User: The target is a bacterial DUF3842 family protein.

Target sequence: MKVVVIDGQSGRMGQVLIERIRAAALPCEIAAVGTNAIATSAMLKAGADAGATGENPVVVNCRDADVIAGPIGILAADSLLGEVTPAMALAVGQSPARKLLLPVNHCNNVVVGTQSMTLSKLMDEAVELLRAMCPET

Starting binder: GEYEFKEIDYDEDYGVSWYEVYYEEYDDDNFEELSLFKEDGDDEYYASRRWYDKDEDKYKVFTVFLKESEVTDENLEKIMENN

Predicted structure:
Amino acid sequence: MKVVVIDGQSGRMGQVLIERIRAAALPCEIAAVGTNAIATSAMLKAGADAGATGENPVVVNCRDADVIAGPIGILAADSLLGEVTPAMALAVGQSPARKLLLPVNHCNNVVVGTQSMTLSKLMDEAVELLRAMCPET
Amino acid sequence: GEYEFKEIDYDEDYGVSWYEVYYEEYDDDNFEELSLFKEDGDDEYYASRRWYDKDEDKYKVFTVFLKESEVTDENLEKIMENN
């Protein structure tokens, strides 16, 4: 199963997700795609199998992913302080891959139903959802 | 104790404080880091140990969530000794 993890800015959410996937020993190939090089590096050091940076890597990797994972902002043009381009958001949204999206309540975005969730609960749920998507389990 | 919290970053977009508790770089790719981070309003720390395993030629990770009362030198040492 190929998981494409997309993140920007410091790459911290993508980093944590990848660390948790590796700690759970899920049988996934992980491609980390950062909107910037700092995010890519953080995700590679978290245990991703491969990393790439930029708009075209997002577009290309969205075509053959089984799961696309990252903060919900990867679906929203101009999110992450403008690092998510319209082309990136479109590629994520149009991909046939399953979307595993981390909800973040931030400045101009409020995700209903998430107010009492801790980071630990968010990551536990993300890993369990991903485990349920793995074919042999 | 032997492990002192040094705030190294605050991510304003996610409301997350990052603390570096241990960092050592031996050569180019050979490093070891223990960091904790905490989301604003959270009562737990996410502890992450990352290192490069030369024998397997890959980055390794160990993670655990700790309540504030569990952030002790004994527990941090156990994390650093995990293989």
């Amino acid at each position: 199963m190929k998981v494409v993890v997309i993140d920007g800015q410091s790459g911290r959410m993508g980093q944590v997700l990848i660390e948790r996937i590796r700690a759970a020993a899920l049988p996934c190939e992980i491609a980390a795609v950062g909107t910037n090089a700092i995010a890519t590096s953080a995700m590679l050091k978290a245990g991703a199998d491969a990393g790439a940076t930029g708009e075209n890597p997002v577009v290309v990797n969205c075509r053959d992913a089984d799961v696309i994972a990252g903060p919900i902002g990867i679906l929203a043009a101009d999110s992450l302080l403008g690092e998510v381009t319209p082309a990136m958001a479109l590629a994520v949204g149009q991909s046939p891959a399953r979307k595993l999206l981390l909800p973040v309540n931030h400045c101009n975005n409020v995700v209903v139903g998430t107010q009492s969730m801790t980071l630990s609960k968010l990551m536990d749920e993300a890993v369990e959802l991903l485990r349920a998507m793995c074919p042999e389990t | 104790g032997e492990y002192e919290f040094k705030e190294i970053d605050y991510d304003e977009d996610y409301g997350v404080s990052w603390y570096e508790v241990y960092y050592e770089e031996y050569d180019d790719d050979n490093f070891e880091e223990l960091s904790l981070f905490k989301e604003d309003g959270d009562d737990e720390y996410y502890a992450s140990r990352r290192w490069y395993d030369k024998d397997e030629d890959k980055y390794k990770v160990f993670t655990v969530f700790l309540k504030e009362s569990e952030v002790t030198d004994e527990n941090l040492e156990k994390i650093m000794e995990n293989n």

Expert: All structures and outcomes here are computed, not measured.

User: The binder's Tyr46 hydrogen-bonds to target Glu19 and rests against Arg20. Does predicted binding survive Y46L intact?

Expert: No, it weakens, and no reliable pose emerges. Leucine lacks the hydroxyl and ring that probably suit this target helix. The starting binder remains the working design.

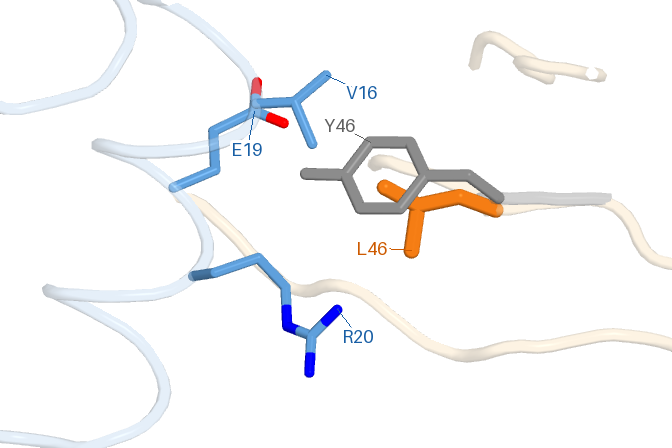
Y46L near target Glu19 and Arg20, with the old side chain gray, the new one orange and target residues blue. Dashes in these pictures mark polar contacts in a single prediction; only those that persist from model to model count as bonds in the text.

User: Binder Glu39 hydrogen-bonds to target Leu119's backbone; loop residue Asp42 has no steady contact. Would E39Q+D42T be expected to raise or lower binding?

Expert: Raise it, most likely, making this the working design. Gln39 bonds to the backbones of target Met117 and Leu119, while Thr42 grazes Thr118. An amide both donates and accepts hydrogen bonds, which may help, but neither change is isolated.

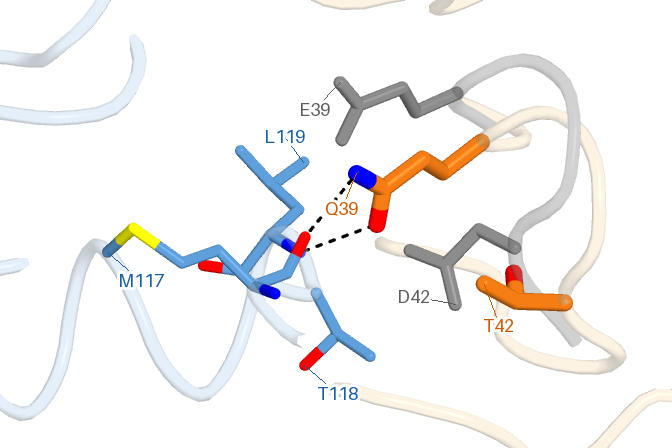
E39Q+D42T beside target Met117, Thr118 and Leu119.

User: Binder Asp13 touches target Val104 and hydrogen-bonds to His106; binder Tyr59 leans on target Lys45. What's the predicted effect of D13G+Y59E?

Expert: Negative, strongly, with no dependable pose. Glycine may loosen the loop, and glutamate removes an aromatic surface.

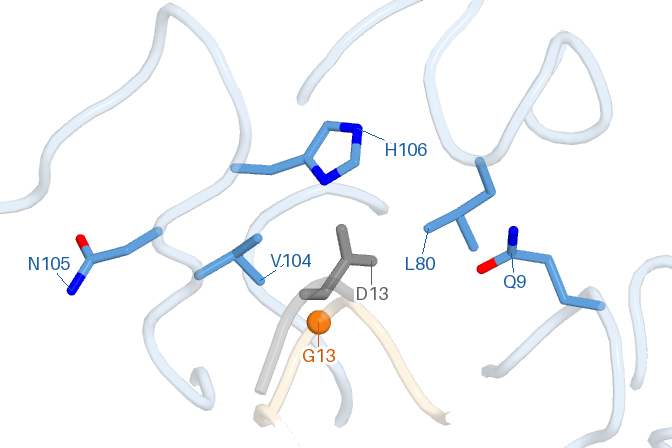
D13G overlaid on the earlier pose, near target Val104 and His106.

User: Binder Gln39 holds the target's backbone, and Ser48 hydrogen-bonds to target Glu19. Does modelled binding survive Q39V+S48V?

Expert: No, it weakens sharply, leaving placement uncertain. Valine's side chain cannot hydrogen-bond at either site, a plausible cause.

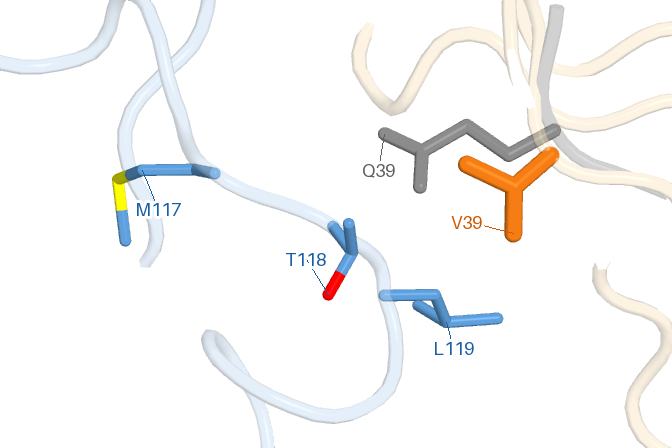
Q39V overlaid on the earlier pose, near target Met117 and Leu119.

User: Binder Trp18 lies against target Arg12, and Phe65 against target Arg20, Leu119 and Ser120. Should W18R+F65N raise or lower binding?

Expert: Lower it greatly, by prediction, with no convincing complex. Two aromatic surfaces disappear, and the new arginine may repel Arg12.

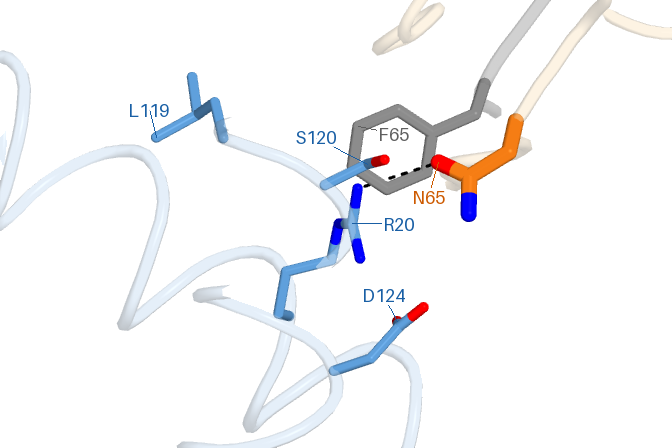
F65N near target Arg20, Leu119 and Ser120.

User: Binder Ser17 has no lasting contact, while Phe31 touches target Lys45. What's the computed effect of S17T+F31Y?

Expert: Negative, and large. No trustworthy pose results, and the contacts don't explain why such conservative changes cost so much.

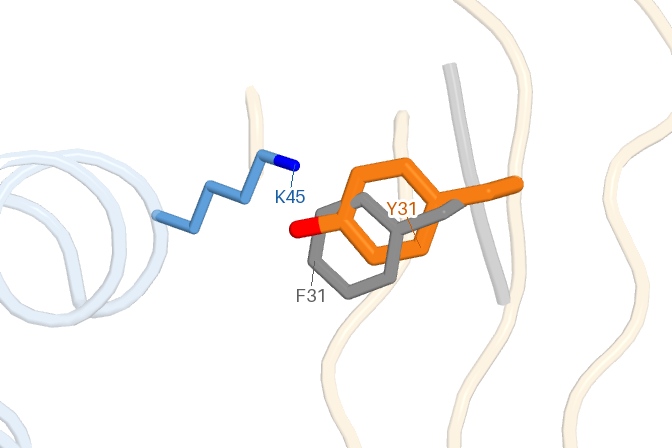
F31Y overlaid on the earlier pose, beside target Lys45.

User: Binder Gln39 sits along the target's Met117 to Leu119. Does predicted binding survive Q39R intact?

Expert: No, it weakens severely, and the pose is unresolved. Arginine's length or positive charge probably suits this stretch of backbone poorly.

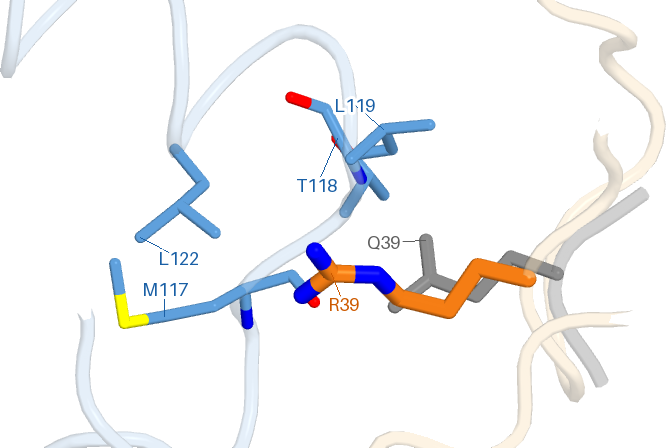
Q39R overlaid on the earlier pose, near target Met117, Thr118 and Leu119.

User: Binder Asp28's backbone bonds to target Lys45, and Phe37 covers target Arg12 and Val16. Would D28Y+F37I be expected to raise or lower binding?

Expert: Neither; it likely stays about the same, so the working design stands. Tyr28 has no steady contact, and Ile37 only brushes target Val16 and Leu119. Binder Trp18 now reaches target Val16, perhaps compensating.

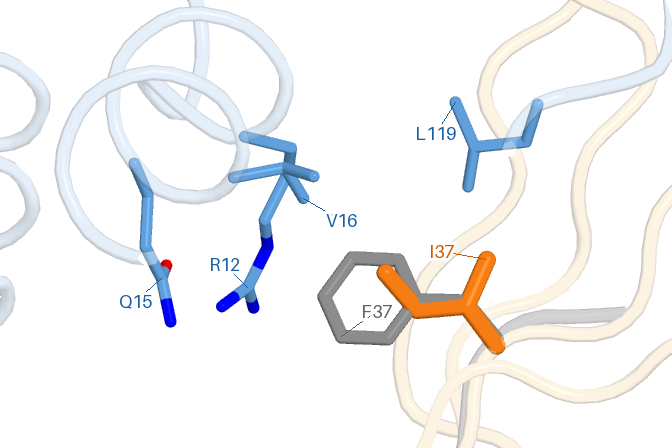
F37I near target Arg12, Val16 and Leu119.

User: Binder Asp13 bonds to target His106. Binder Arg50 lies near the target's like-charged Arg12, bonds to Ala42's backbone and touches Lys45. What's the predicted effect of D13P+R50H?

Expert: Negative. Pro13 touches target Gln9 and His106, and His50 bonds to target Glu19 and Lys45's backbone. Losing the His106 bond and binder Tyr59's contact with Lys45 may outweigh the gains.

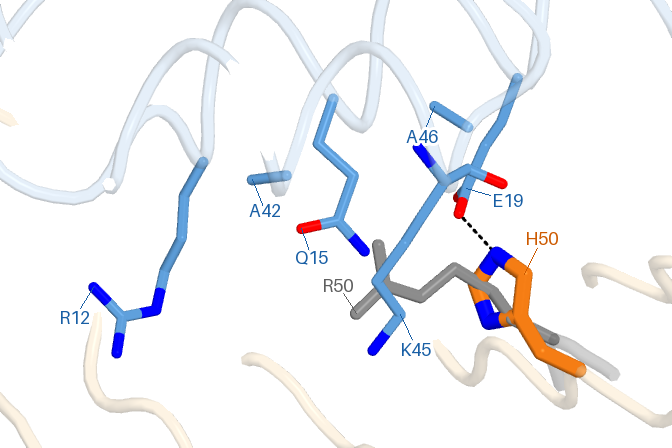
R50H among target Arg12, Glu19, Ala42 and Lys45.

User: Binder Phe31 meets target Lys45, and Gln39 bonds to target Met117 and Leu119. Does modelled binding survive F31Y+Q39E?

Expert: Yes, and it improves, giving a new working design. Glu39 bonds to target Ser120's side chain and the Leu119 and Ser120 backbones. Tyr31 still touches Lys45, which gains a salt bridge from binder Glu25. Either change could be responsible.

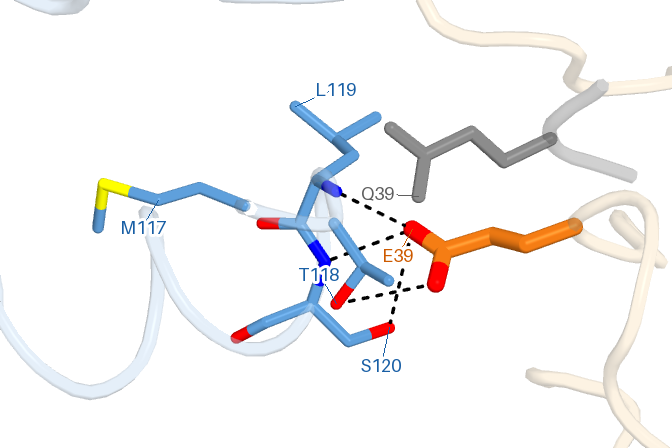
Q39E beside target Thr118, Leu119 and Ser120.

User: Binder Ser35 makes no stable target contact. Would S35T be expected to raise or lower binding?

Expert: Raise it, most likely, so it joins the working design. Thr35 makes none either, but binder Arg50 gains contact with target Lys45. Threonine favors strands and may steady the sheet.

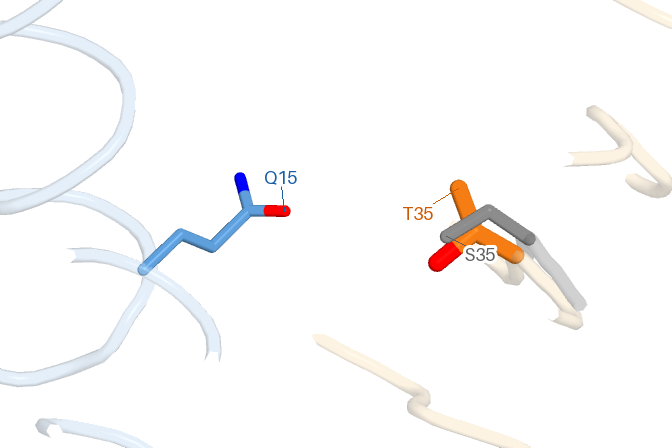
S35T near target Gln15.

User: Binder Tyr14 bonds to target Pro103's backbone and nestles against Val104, Leu119 and Leu122; binder Trp18 covers target Arg12 and Val16. What's the computed effect of Y14D+W18A?

Expert: Negative, heavily, with no credible pose. Removing both rings probably leaves those hydrophobic patches uncovered.

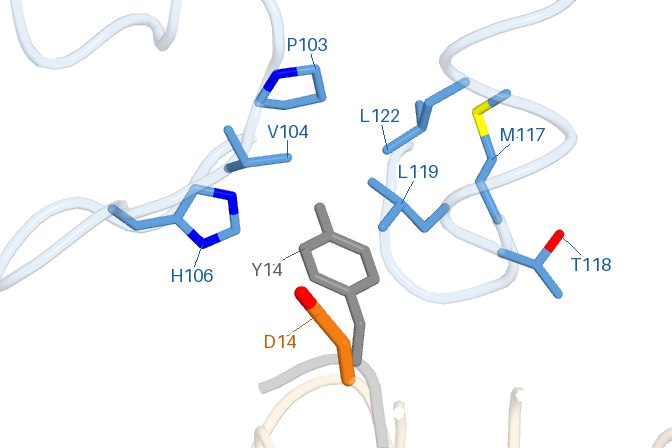
Y14D overlaid on the earlier pose, near target Pro103, Val104 and Leu122.

User: Binder Ser48 bonds to target Glu19, and Tyr59 rests on target Leu44 and Lys45. Does predicted binding survive S48R+Y59E?

Expert: No, it falls steeply, and the binder cannot be placed reliably. Although the charges look complementary, arginine may crowd the site while glutamate sacrifices ring packing.

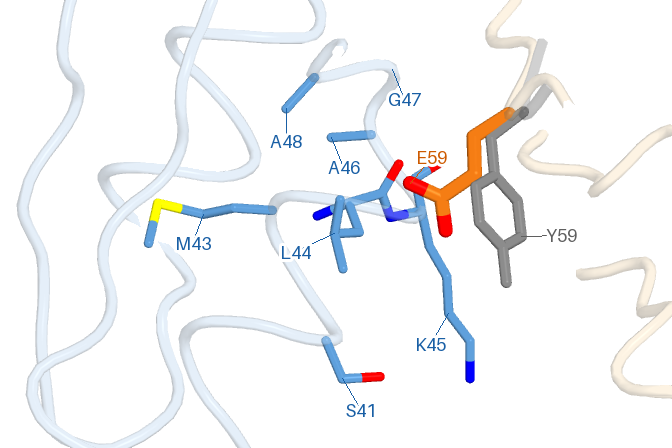
Y59E overlaid on the earlier pose, near target Leu44 and Lys45.

User: Binder Tyr31 touches target Lys45, and Glu39 bonds to target Leu119 and Ser120. Would Y31E+E39N be expected to raise or lower binding?

Expert: Lower it, most likely by a lot, with no settled pose. Asparagine may be too short, and the lost ring may also matter.

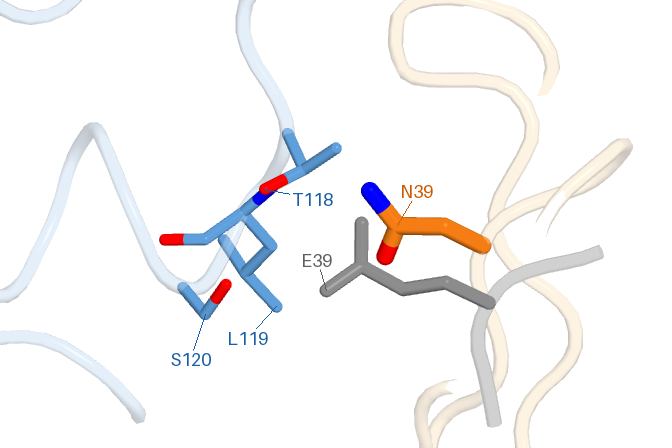
E39N beside target Thr118, Leu119 and Ser120.

User: Binder Phe37 contacts target Val16, while Glu39 holds target Leu119 and Ser120. What's the modelled effect of F37Y+E39R?

Expert: Negative, markedly, with placement again in doubt. Arginine at 39 was already harmful alone, making it the likelier cause.

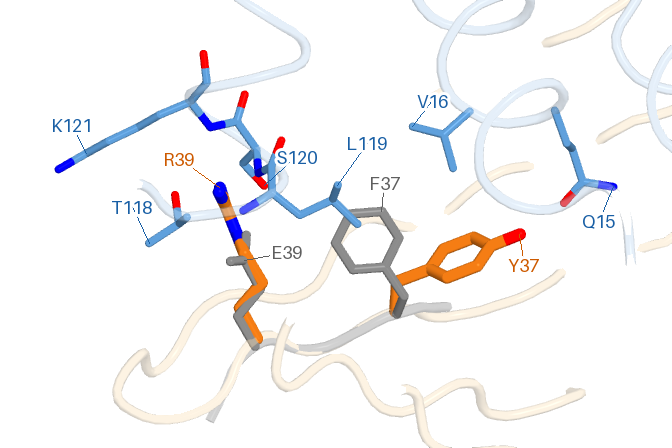
F37Y+E39R overlaid on the earlier pose, near target Val16, Leu119 and Ser120.

User: Binder Ser48 hydrogen-bonds to target Glu19. Does predicted binding survive S48D intact?

Expert: No, it weakens drastically, without a reliable complex. Aspartate replaces a hydrogen-bond donor with a negative charge that probably repels Glu19.

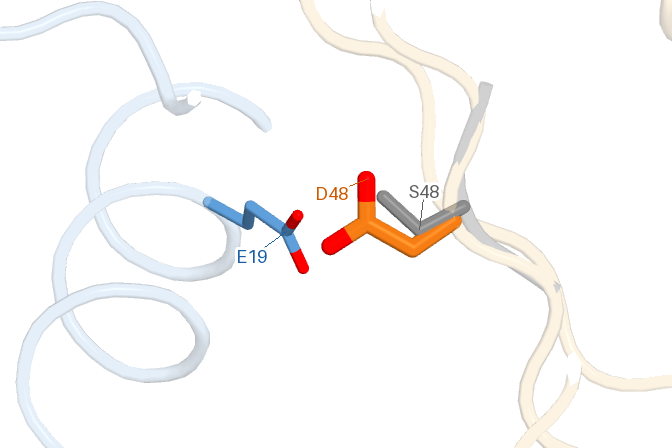
S48D overlaid on the earlier pose, beside target Glu19.

User: Binder Glu39 bonds to target Leu119 and Ser120, and Ser48 to target Glu19. Should E39N+S48N raise or lower binding?

Expert: Lower it substantially, by prediction, and no clear pose appears. Both sites stay polar, suggesting that length and geometry matter at one or both.

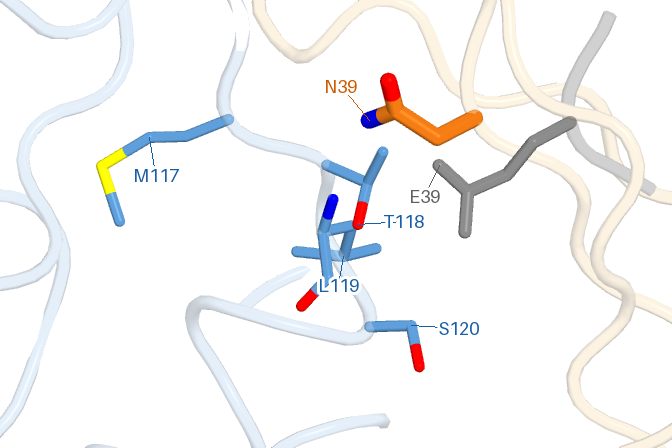
E39N near target Met117, Leu119 and Ser120.

User: Binder loop residues Glu2 and Thr42 lack steady target contacts. What's the predicted effect of E2K+T42D?

Expert: Positive, and this becomes the working design. Neither new residue engages the target steadily. Binder Arg50 gains contact with target Gln15, but the cause is unclear.

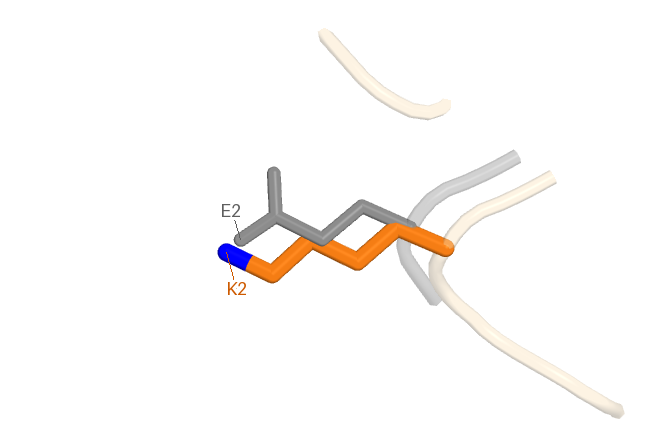
E2K, with no target residue close enough to draw.

User: Binder Tyr31 leans on target Lys45; Glu39 touches target Thr118 and bonds to Leu119 and Ser120. Does modelled binding survive Y31F+E39D?

Expert: No, it weakens greatly. Phe31 retains Lys45, but Asp39 holds only Ser120, probably because it is shorter. Binder Glu25 and Tyr46 also lose their bonds to target Lys45 and Glu19, respectively. Neither change can be blamed alone.

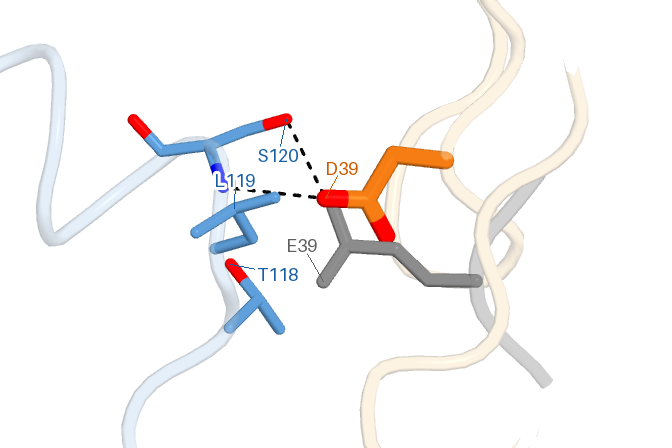
E39D beside target Thr118, Leu119 and Ser120.

User: Which design is best overall?

Expert: The working design, predicted to bind far better than the start. Its net changes are E2K+F31Y+S35T, since positions 39 and 42 have reverted.

Final binder: GKYEFKEIDYDEDYGVSWYEVYYEEYDDDNYEELTLFKEDGDDEYYASRRWYDKDEDKYKVFTVFLKESEVTDENLEKIMENN

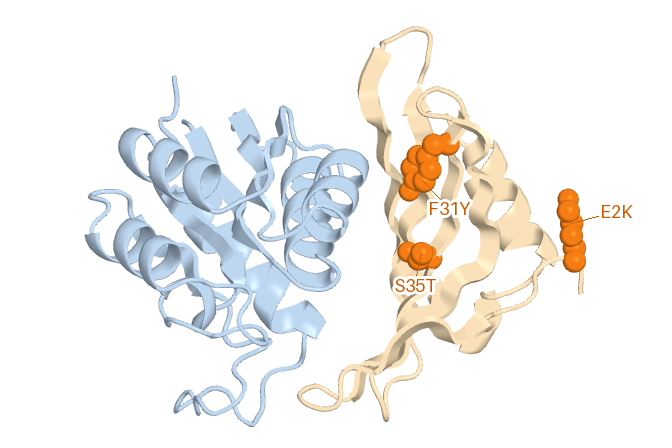
The final complex, with the target pale blue, the binder pale orange and side chains that differ from the start as orange spheres.

User: What does this target want from a binder?

Expert: The predictions favor a sheet combining aromatic packing with well-placed hydrogen bonds. Binder position 39 suits glutamate or glutamine, long enough to reach the backbone around target Leu119. Target Glu19 favors hydroxyls from binder Tyr46 and Ser48, alongside a salt bridge from Arg50. Binder Asp9 and Glu25 pair with target Arg12 and Lys45, though neither is varied.

Among the binder's rings, Tyr14 covers target Val104 and Leu122, Trp18 and Phe37 cover target Val16, Tyr31 and Tyr59 meet target Lys45, and Phe65 meets target Arg20. These are changed only in pairs, so their individual worth is uncertain. Threonine is favored at 35 despite lacking steady contact.

The predictions argue most directly against arginine at 39, aspartate at 48 and leucine at 46. Paired changes also caution against shorter residues at 39, bulkier ones at 48, and trading interface rings for charged or small side chains.